# An antibody Fv against heat shock protein 15

The starting design is an antibody Fv that rests loops from its heavy chain (HC) and light chain (LC) on heat shock protein 15.

Target: MRIDKYLWCVRYYKTRNIATEACKKGHIRINGEAAKASKEVFPQDKIQIRKDQITYEIVVNDLPESRVGAKLVDLYRTDNTPPEAFEQAQAQQQAQEYYRKKGEGRPTKKDRRELEQFLENE

Starting design: VH: QVQLVQSGAEVKKPGASVKVSCKASGYISEYTPVNWMRQAPGQGLEWMGWILTSAGYTTYADKFQGRVTFTLDTSISTAYMELSRLRSDDTAVYYCARYKLAPTPFSYWGQGTLVTVSS VL: DVVMTQSPLSLPVTLGQPASISCRSSQSLLLGSDFNMVHWYLQKPGQSPQLLIYLADNRASGVPDRFSGSGSGTDFTLKISRVEAEDVGVYYCMQAKDYPRTFGQGTKLEIK

In silico complex, binder last:
């Protein structure tokens, strides 16, 4: 199975075309090497995905026939992305949105603590 | 709907090789591998490895590494397992098995092929 | 290799009575948060194995509802609520989390 199809099937990208473009931009590595969109993937391959300021680290479990539902994705890939990468990216994104919505320009320590606790559960 | 039909029983001498075929009829995803298992008389099942039909990519259990080779002839929907340097403890029924679609593993099994290795 | 240990290895049962087969793995078979990578097969006398239960607790198509699977992590159970004559054979658990795929030793179910 092509890497661009696989990444679409396991829901890292909304369309195959977006996955193809990510490969062209050098955002995708298979077993440490940058991958063309047509590169085949196999069970046990390790894939790095640079997306939205996160470098996801996944292992291929099995190859799906087509795009799978969100509840089934774990059958086809294991997400080994360090939890810290998710927490840091979400905290930065939500902190930026929180400051913009407050309109006052600076958060309190309480506000920041609440955002950090919310991010732990994502 | 899907049937896996294996080649017939074989009798071999120690040191010989055997090649078992597994022909699929009906639709099977090319992204699901053909798995091979064996079962010695009166014993349990042992996984030997698989071959991915789309690319001929193989994985062998360490026990069989160097003695087993999986191959494909996609023009006739047939997978092959060849085991070389046969020993008497290779006497077993050999099975192929496939998924139709994940997540239901090994939904389809061949009928088995008895390989007898005797001196 | 992940070791799968079945208990009992021989299971004589009276017709119409329940039966229970245990399978224990040397490592957790939980994949992600939701999937226990254990499957159960029945091999009837003279036949190829057939899938009974997949992902610990899902019945395969055509399998009677008297068969059920349960468990999580390292401990798994196959239950037959009322044993019938056609249930005779050898039951195997298999793990599919790690390579090589490995089977339990088998549990031979017999009518006494």
């Amino acid at each position: 199975m092509r890497i661009d199809k696989y990444l679409w099937c396991v829901r890292y990208y909304k369309t195959r075309n977006i996955a193809t473009e990510a490969c062209k931009k050098g955002h995708i590595r298979i077993n440490g090497e940058a991958a063309k969109a047509s590169k085949e993937v196999f069970p046990q391959d390790k894939i790095q995905i640079r997306k939205d300021q996160i470098t996801y680290e996944i292992v291929v479990n099995d190859l799906p026939e087509s795009r799978v539902g969100a509840k089934l994705v774990d059958l086809y890939r294991t997400d080994n992305t360090p939890p810290e990468a998710f927490e840091q990216a979400q905290a930065q994104q939500q902190a930026q949105e929180y400051y913009r919505k407050k309109g006052e320009g600076r958060p309190t320590k309480k506000d920041r603590r609440e955002l950090e606790q919310f991010l732990e559960n994502e | 709907q899907v049937q896996l039909v294996q080649s017939g029983a074989e009798v071999k001498k120690p040191g010989a090789s055997v090649k078992v075929s597994c022909k699929a009829s009906g639709y099977i995803s090319e992204y699901t591998p053909v798995n091979w298992m064996r079962q010695a008389p009166g014993q349990g099942l042992e996984w030997m490895g698989w071959i991915l039909t789309s690319a001929g990519y193989t994985t062998y259990a360490d026990k069989f590494q160097g003695r087993v080779t999986f191959t494909l002839d996609t023009s006739i929907s047939t997978a092959y397992m060849e085991l070389s340097r046969l020993r008497s403890d290779d006497t077993a029924v050999y099975y192929c098995a496939r998924y139709k679609l994940a997540p239901t593993p090994f939904s389809y099994w061949g009928q088995g092929t008895l390989v007898t290795v005797s001196s | 290799d992940v070791v799968m240990t079945q208990s009992p290895l021989s299971l004589p049962v009276t017709l119409g009575q329940p039966a229970s087969i245990s399978c224990r793995s040397s490592q957790s078979l939980l994949l992600g948060s939701d999937f226990n990578m254990v499957h159960w097969y029945l091999q009837k006398p003279g036949q190829s194995p057939q899938l009974l239960i997949y992902l610990a607790d899902n019945r395969a198509s055509g399998v009677p509802d008297r068969f059920s699977g349960s468990g999580s992590g390292t401990d798994f159970t196959l239950k037959i609520s009322r044993v019938e004559a056609e249930d005779v054979g050898v039951y195997y658990c298999m793990q599919a989390k790690d390579y090589p795929r490995t089977f339990g030793q088998g549990t031979k179910l017999e009518i006494k």

Numbering is sequential along each chain, and residues without a chain label belong to the target. The HC covers loop residues M1, F42, P43, L63 and E65 and reaches helical L75 and Y76. The LC meets Q44 and helical L72, D74 and L75. All structures and binding outcomes here are computed, not measured.

## HC L101→Y and LC F35→N

HC L101 lies against E65, while LC F35 covers L72, D74 and L75. Which binds more strongly, this variant or the start?

The start, by a wide predicted margin. The variant has no reliable pose. Trading a ring for a small polar amide may cost contact with the leucines, though either mutation could be responsible.

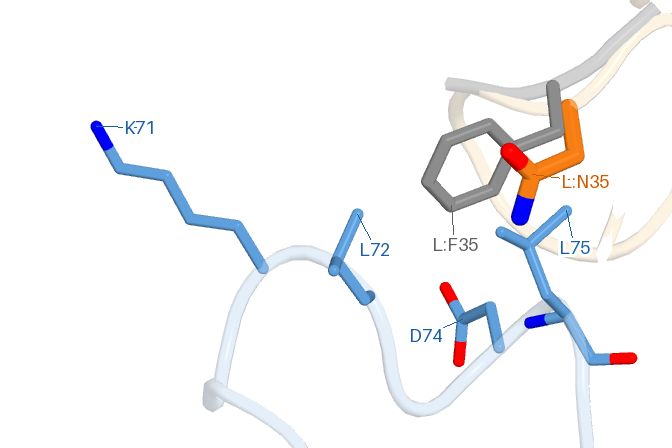
LC F35→N overlaid on the earlier pose, with the old side chain gray, the new one orange, and target K71, L72, D74 and L75 blue. Only one of the repeated predictions is pictured each time, with dashes for its possible hydrogen bonds; the text goes by what most predictions agree on, which may be fewer bonds.

## HC S54→G and LC G32→D

HC S54 grazes M1 and E40, and LC G32 grazes D74. Do these mutations strengthen or weaken the association?

They are predicted to weaken it greatly, leaving no dependable pose. The aspartate may repel D74, or the new glycine may loosen its loop.

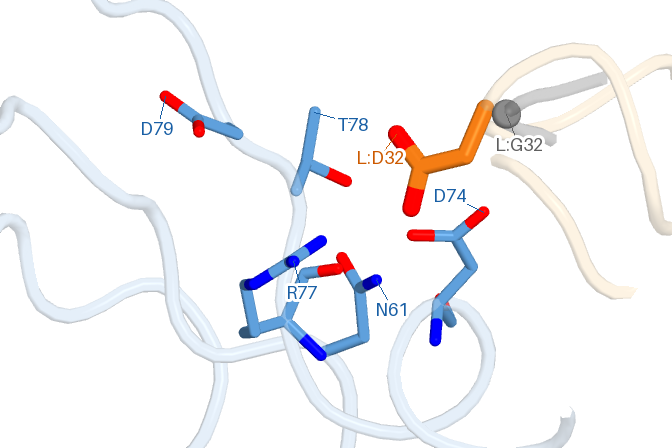
LC G32→D overlaid on the earlier pose, with target N61, D74, R77, T78 and D79.

## HC Y57→K and HC L101→Y

HC Y57, in CDR-H2, rests on F42, and HC L101, in CDR-H3, on E65. Does the variant gain or lose affinity?

It gains a great deal of predicted affinity and becomes the running best. Both positions keep their partners, and HC A102 now meets D62. Lysine may suit this acidic neighbourhood, and tyrosine may offer E65 a broader face, but neither earns the credit alone.

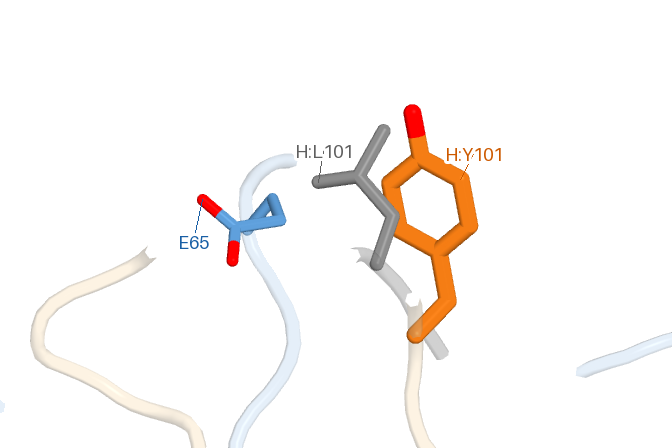
HC L101→Y beside target E65.

## HC L52→Y

HC L52, in CDR-H2, touches F42 and L63. How does tyrosine here affect binding?

Very favorably, in the prediction, and the mutation is carried forward. Tyrosine keeps both contacts and adds P43. HC Y31 gains contact with E65 and a hydrogen bond to K5, and HC S54 bonds to E40. The larger ring probably fills this hydrophobic patch better and settles the neighbouring loops.

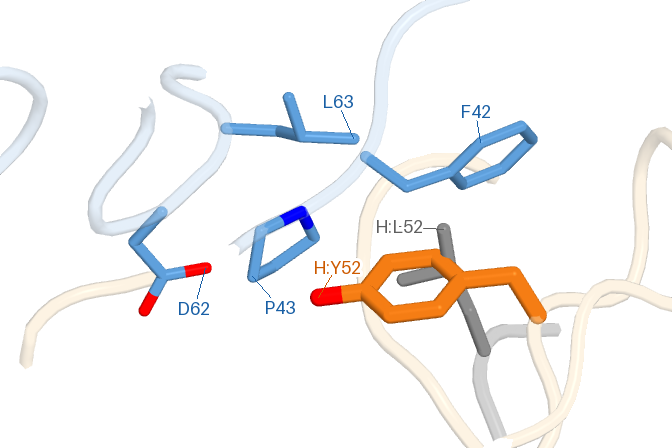
HC L52→Y with target F42, P43, D62 and L63.

## HC Y31→S and HC A55→S

HC Y31 touches M1, L63 and E65 and bonds to K5, while HC A55 sits against F42. Which ranks higher, the variant or the running best?

Neither: predicted binding is about equal, so the running best stays. Both serines only skim the target. New contacts may compensate: HC P103 with L119, LC L31 with L75, and LC D34 with P107.

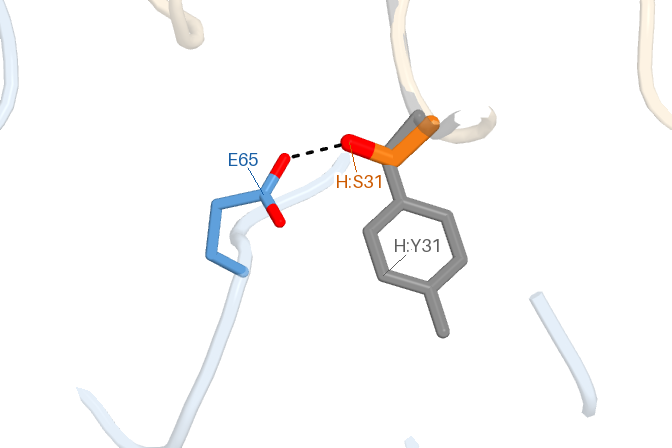
HC Y31→S near target E65, with the old binder overlaid on the new pose.

## HC S29→T, HC Y31→F and HC P103→I

In CDR-H1, HC S29 hydrogen-bonds to E65 and HC Y31 to K5. HC P103 leans on L75. Does the association tighten or loosen?

It is predicted to loosen sharply. Threonine hardly reaches E65, phenylalanine keeps only M1, and isoleucine stays on L75, joined by LC M37. HC Y101 loses E65 and HC A102 loses D62. Lost hydrogen bonds may contribute, as may a CDR-H3 no longer stiffened by this proline.

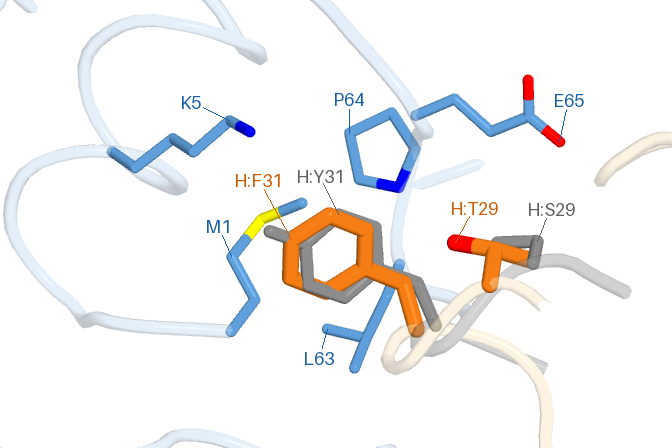
HC Y31→F and HC S29→T with target M1, K5, L63, P64 and E65.

## HC S54→Q, HC A102→K and LC F35→Q

HC S54 bonds to E40, HC A102 touches D62 and makes a backbone hydrogen bond to Y76, and LC F35 covers L72, D74 and L75. Is affinity gained or lost?

Predicted affinity falls steeply, and no convincing pose emerges. The longer HC side chains may crowd the interface, and glutamine may replace the LC ring poorly.

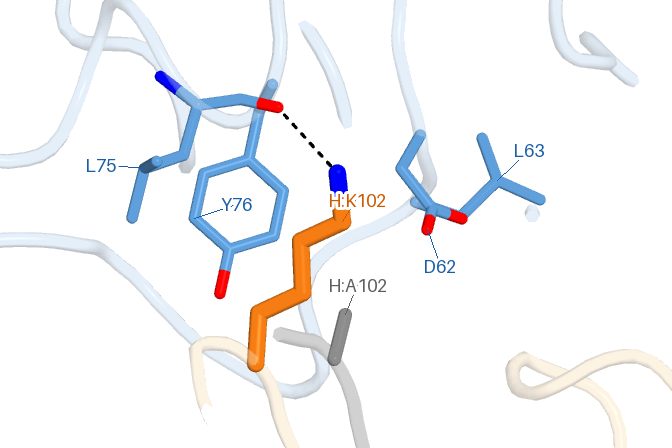
HC A102→K with target D62, L63, L75 and Y76.

## HC S29→Y and HC Y101→H

Both positions engage E65, the serine by a hydrogen bond and the tyrosine by packing. What happens to binding?

It is predicted to suffer. HC Y29 lies against E65 without the bond, and HC H101 only brushes it. HC Y31 loses K5 and E65, although LC L31 gains L75. A poorer hold around E65 is the likely cause.

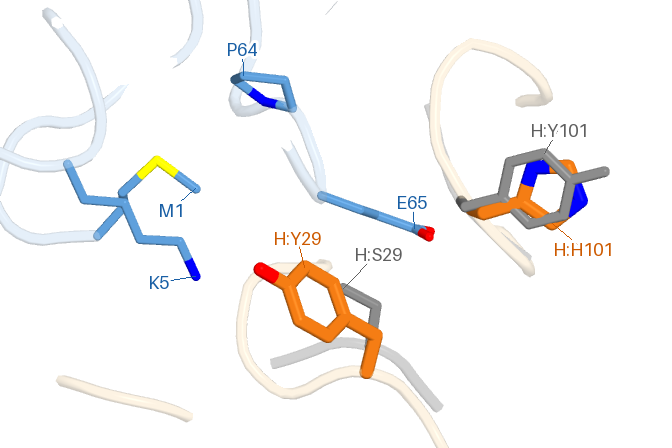
HC Y101→H and HC S29→Y with target M1, K5, P64 and E65.

## LC F35→G

LC F35, in CDR-L1, spans L72, D74 and L75. Which binds more strongly, the glycine variant or the running best?

The running best is predicted to be far stronger. Glycine retains only a faint touch on L75. This lone mutation suggests that the ring supplies important hydrophobic cover, which fits the variants carrying asparagine or glutamine here.

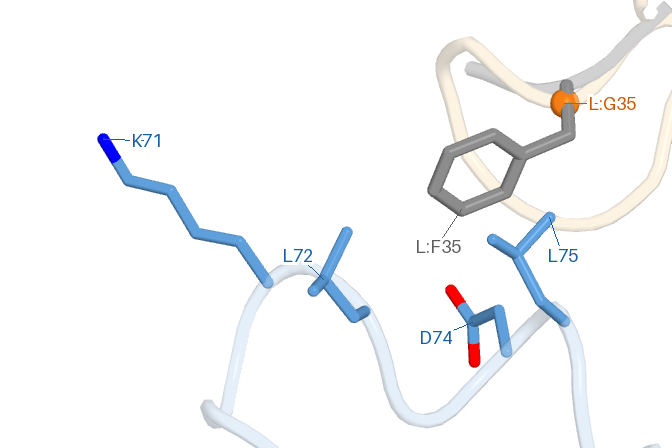
LC F35→G with target K71, L72, D74 and L75.

## LC D57→S

LC D57, in CDR-L2, has no lasting target contact. Does removing its charge strengthen or weaken the association?

Neither, by the prediction, and the running best stands. Serine also makes no stable contact, which probably explains the indifference.

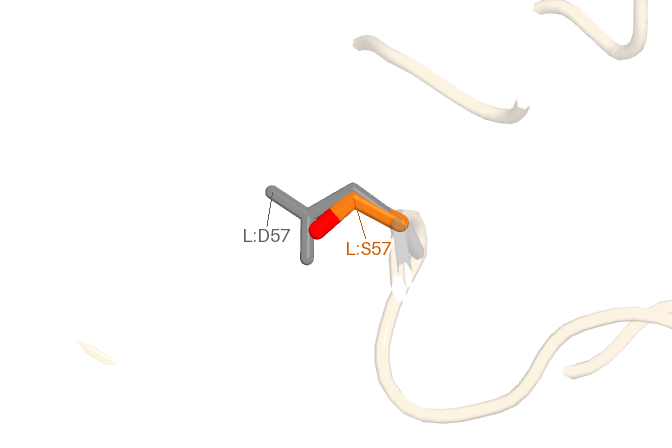
LC D57→S, with no target residue near enough to draw.

## LC S33→K

LC S33, in CDR-L1, just brushes D74. Does a lysine variant gain or lose affinity?

Predicted affinity is essentially unchanged, so the variant is set aside. Lysine also only brushes D74: opposite charges do not guarantee a salt bridge.

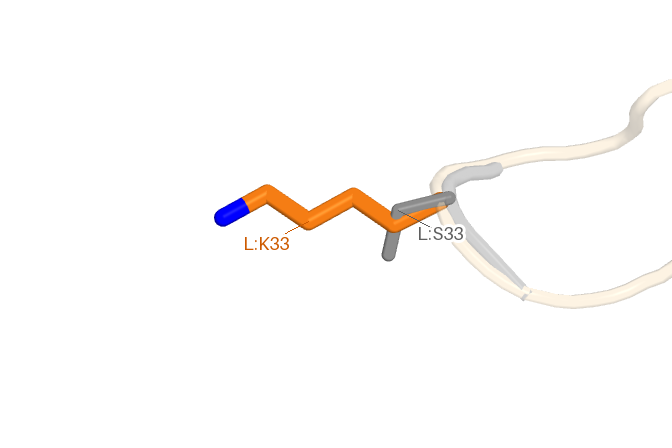
LC S33→K, with no target residue near enough to draw.

## HC Y99→F and HC A102→L

HC Y99 grazes D62, while HC A102 rests on it and bonds to Y76. How does binding respond?

Negatively, in the prediction. Phenylalanine makes no lasting contact, and leucine keeps the backbone bond but trades D62 for L75. HC K100 bonds to the L63 backbone and LC M37 reaches L75, yet HC Y31 loses K5, HC Y101 loses E65, and HC P103 loses L75. Added bulk or the missing hydroxyl may rearrange CDR-H3.

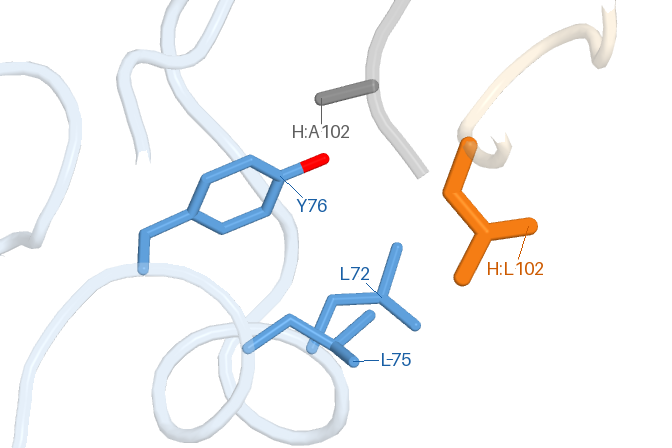
HC A102→L with target L72, L75 and Y76, the old binder overlaid on the new pose.

## HC P105→G, LC S33→K and LC D57→S

HC P105, in CDR-H3, and LC D57 make no persistent contact, and LC S33 skims D74. Which binds more strongly, the variant or the running best?

The variant is predicted to be stronger, and all three mutations are kept. Their own contacts are unchanged, but HC P103 gains Y76 and LC L31 gains L75. Each LC mutation is neutral alone, so glycine may be letting CDR-H3 settle, though a combined effect remains possible.

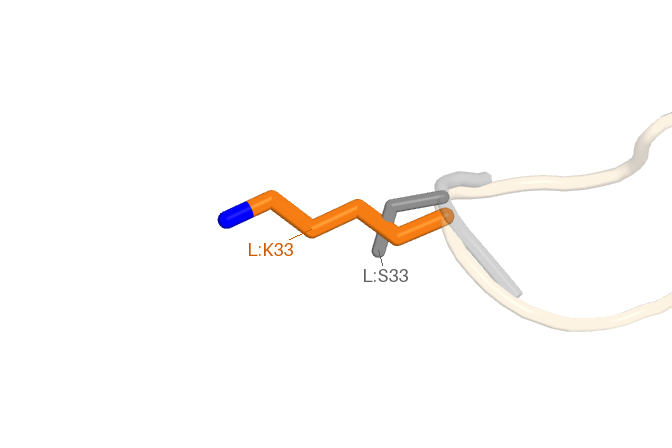
LC S33→K in this variant, with no target residue near enough to draw.

## HC S29→R and LC L31→Y

HC S29 bonds to E65, and LC L31 lies across N61, D74 and L75. Is the association strengthened or weakened?

The prediction is that it weakens. Arginine forms a salt bridge with E65, tyrosine hydrogen-bonds to N61, LC F35 gains K71, and LC Y99 gains P43. However, LC Y31 gives up D74 and L75, and HC Y31 loses E65. The lost packing may outweigh new polar bonds that must compete with water.

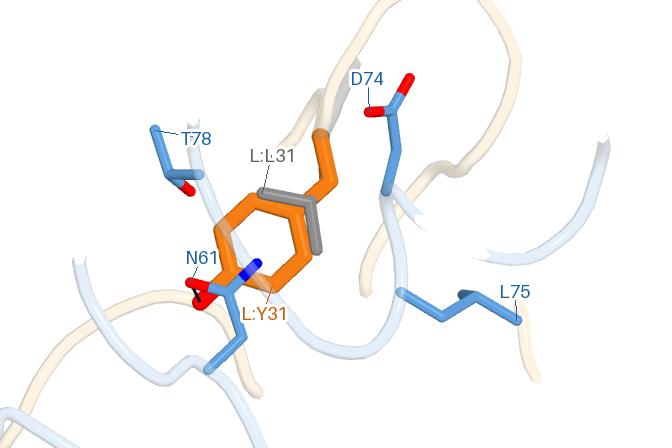
LC L31→Y with target N61, D74, L75 and T78.

## What the target wants

The best design overall carries HC L52→Y, Y57→K, L101→Y and P105→G, with LC S33→K and D57→S. It is predicted to bind far better than the start.

Final design: VH: QVQLVQSGAEVKKPGASVKVSCKASGYISEYTPVNWMRQAPGQGLEWMGWIYTSAGKTTYADKFQGRVTFTLDTSISTAYMELSRLRSDDTAVYYCARYKYAPTGFSYWGQGTLVTVSS VL: DVVMTQSPLSLPVTLGQPASISCRSSQSLLLGKDFNMVHWYLQKPGQSPQLLIYLASNRASGVPDRFSGSGSGTDFTLKISRVEAEDVGVYYCMQAKDYPRTFGQGTKLEIK

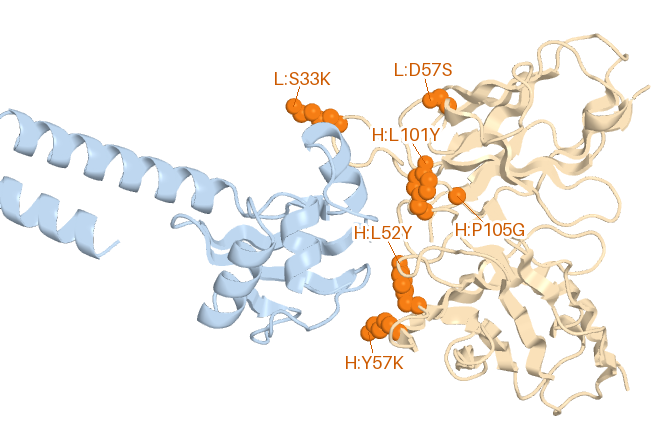
The final complex, with the target pale blue, the binder pale orange, and side chains that differ from the start as orange spheres.

The predictions most clearly favor aromatic rings on two hydrophobic patches: HC Y52 on F42, P43 and L63, and LC F35 on L72 and L75.

More tentatively, since the evidence comes from combined mutations, they favor small hydrogen-bonding serines at HC 29 and 54, facing E65 and E40, along with HC K57 on F42 and HC Y101 on E65. Compact HC A102 and HC P103 appear to suit D62, L75 and Y76, perhaps helped by a flexible HC G105.

They disfavor stripping the ring from LC 35 and, less certainly, enlarging HC 29 or 102 or placing an acid near D74.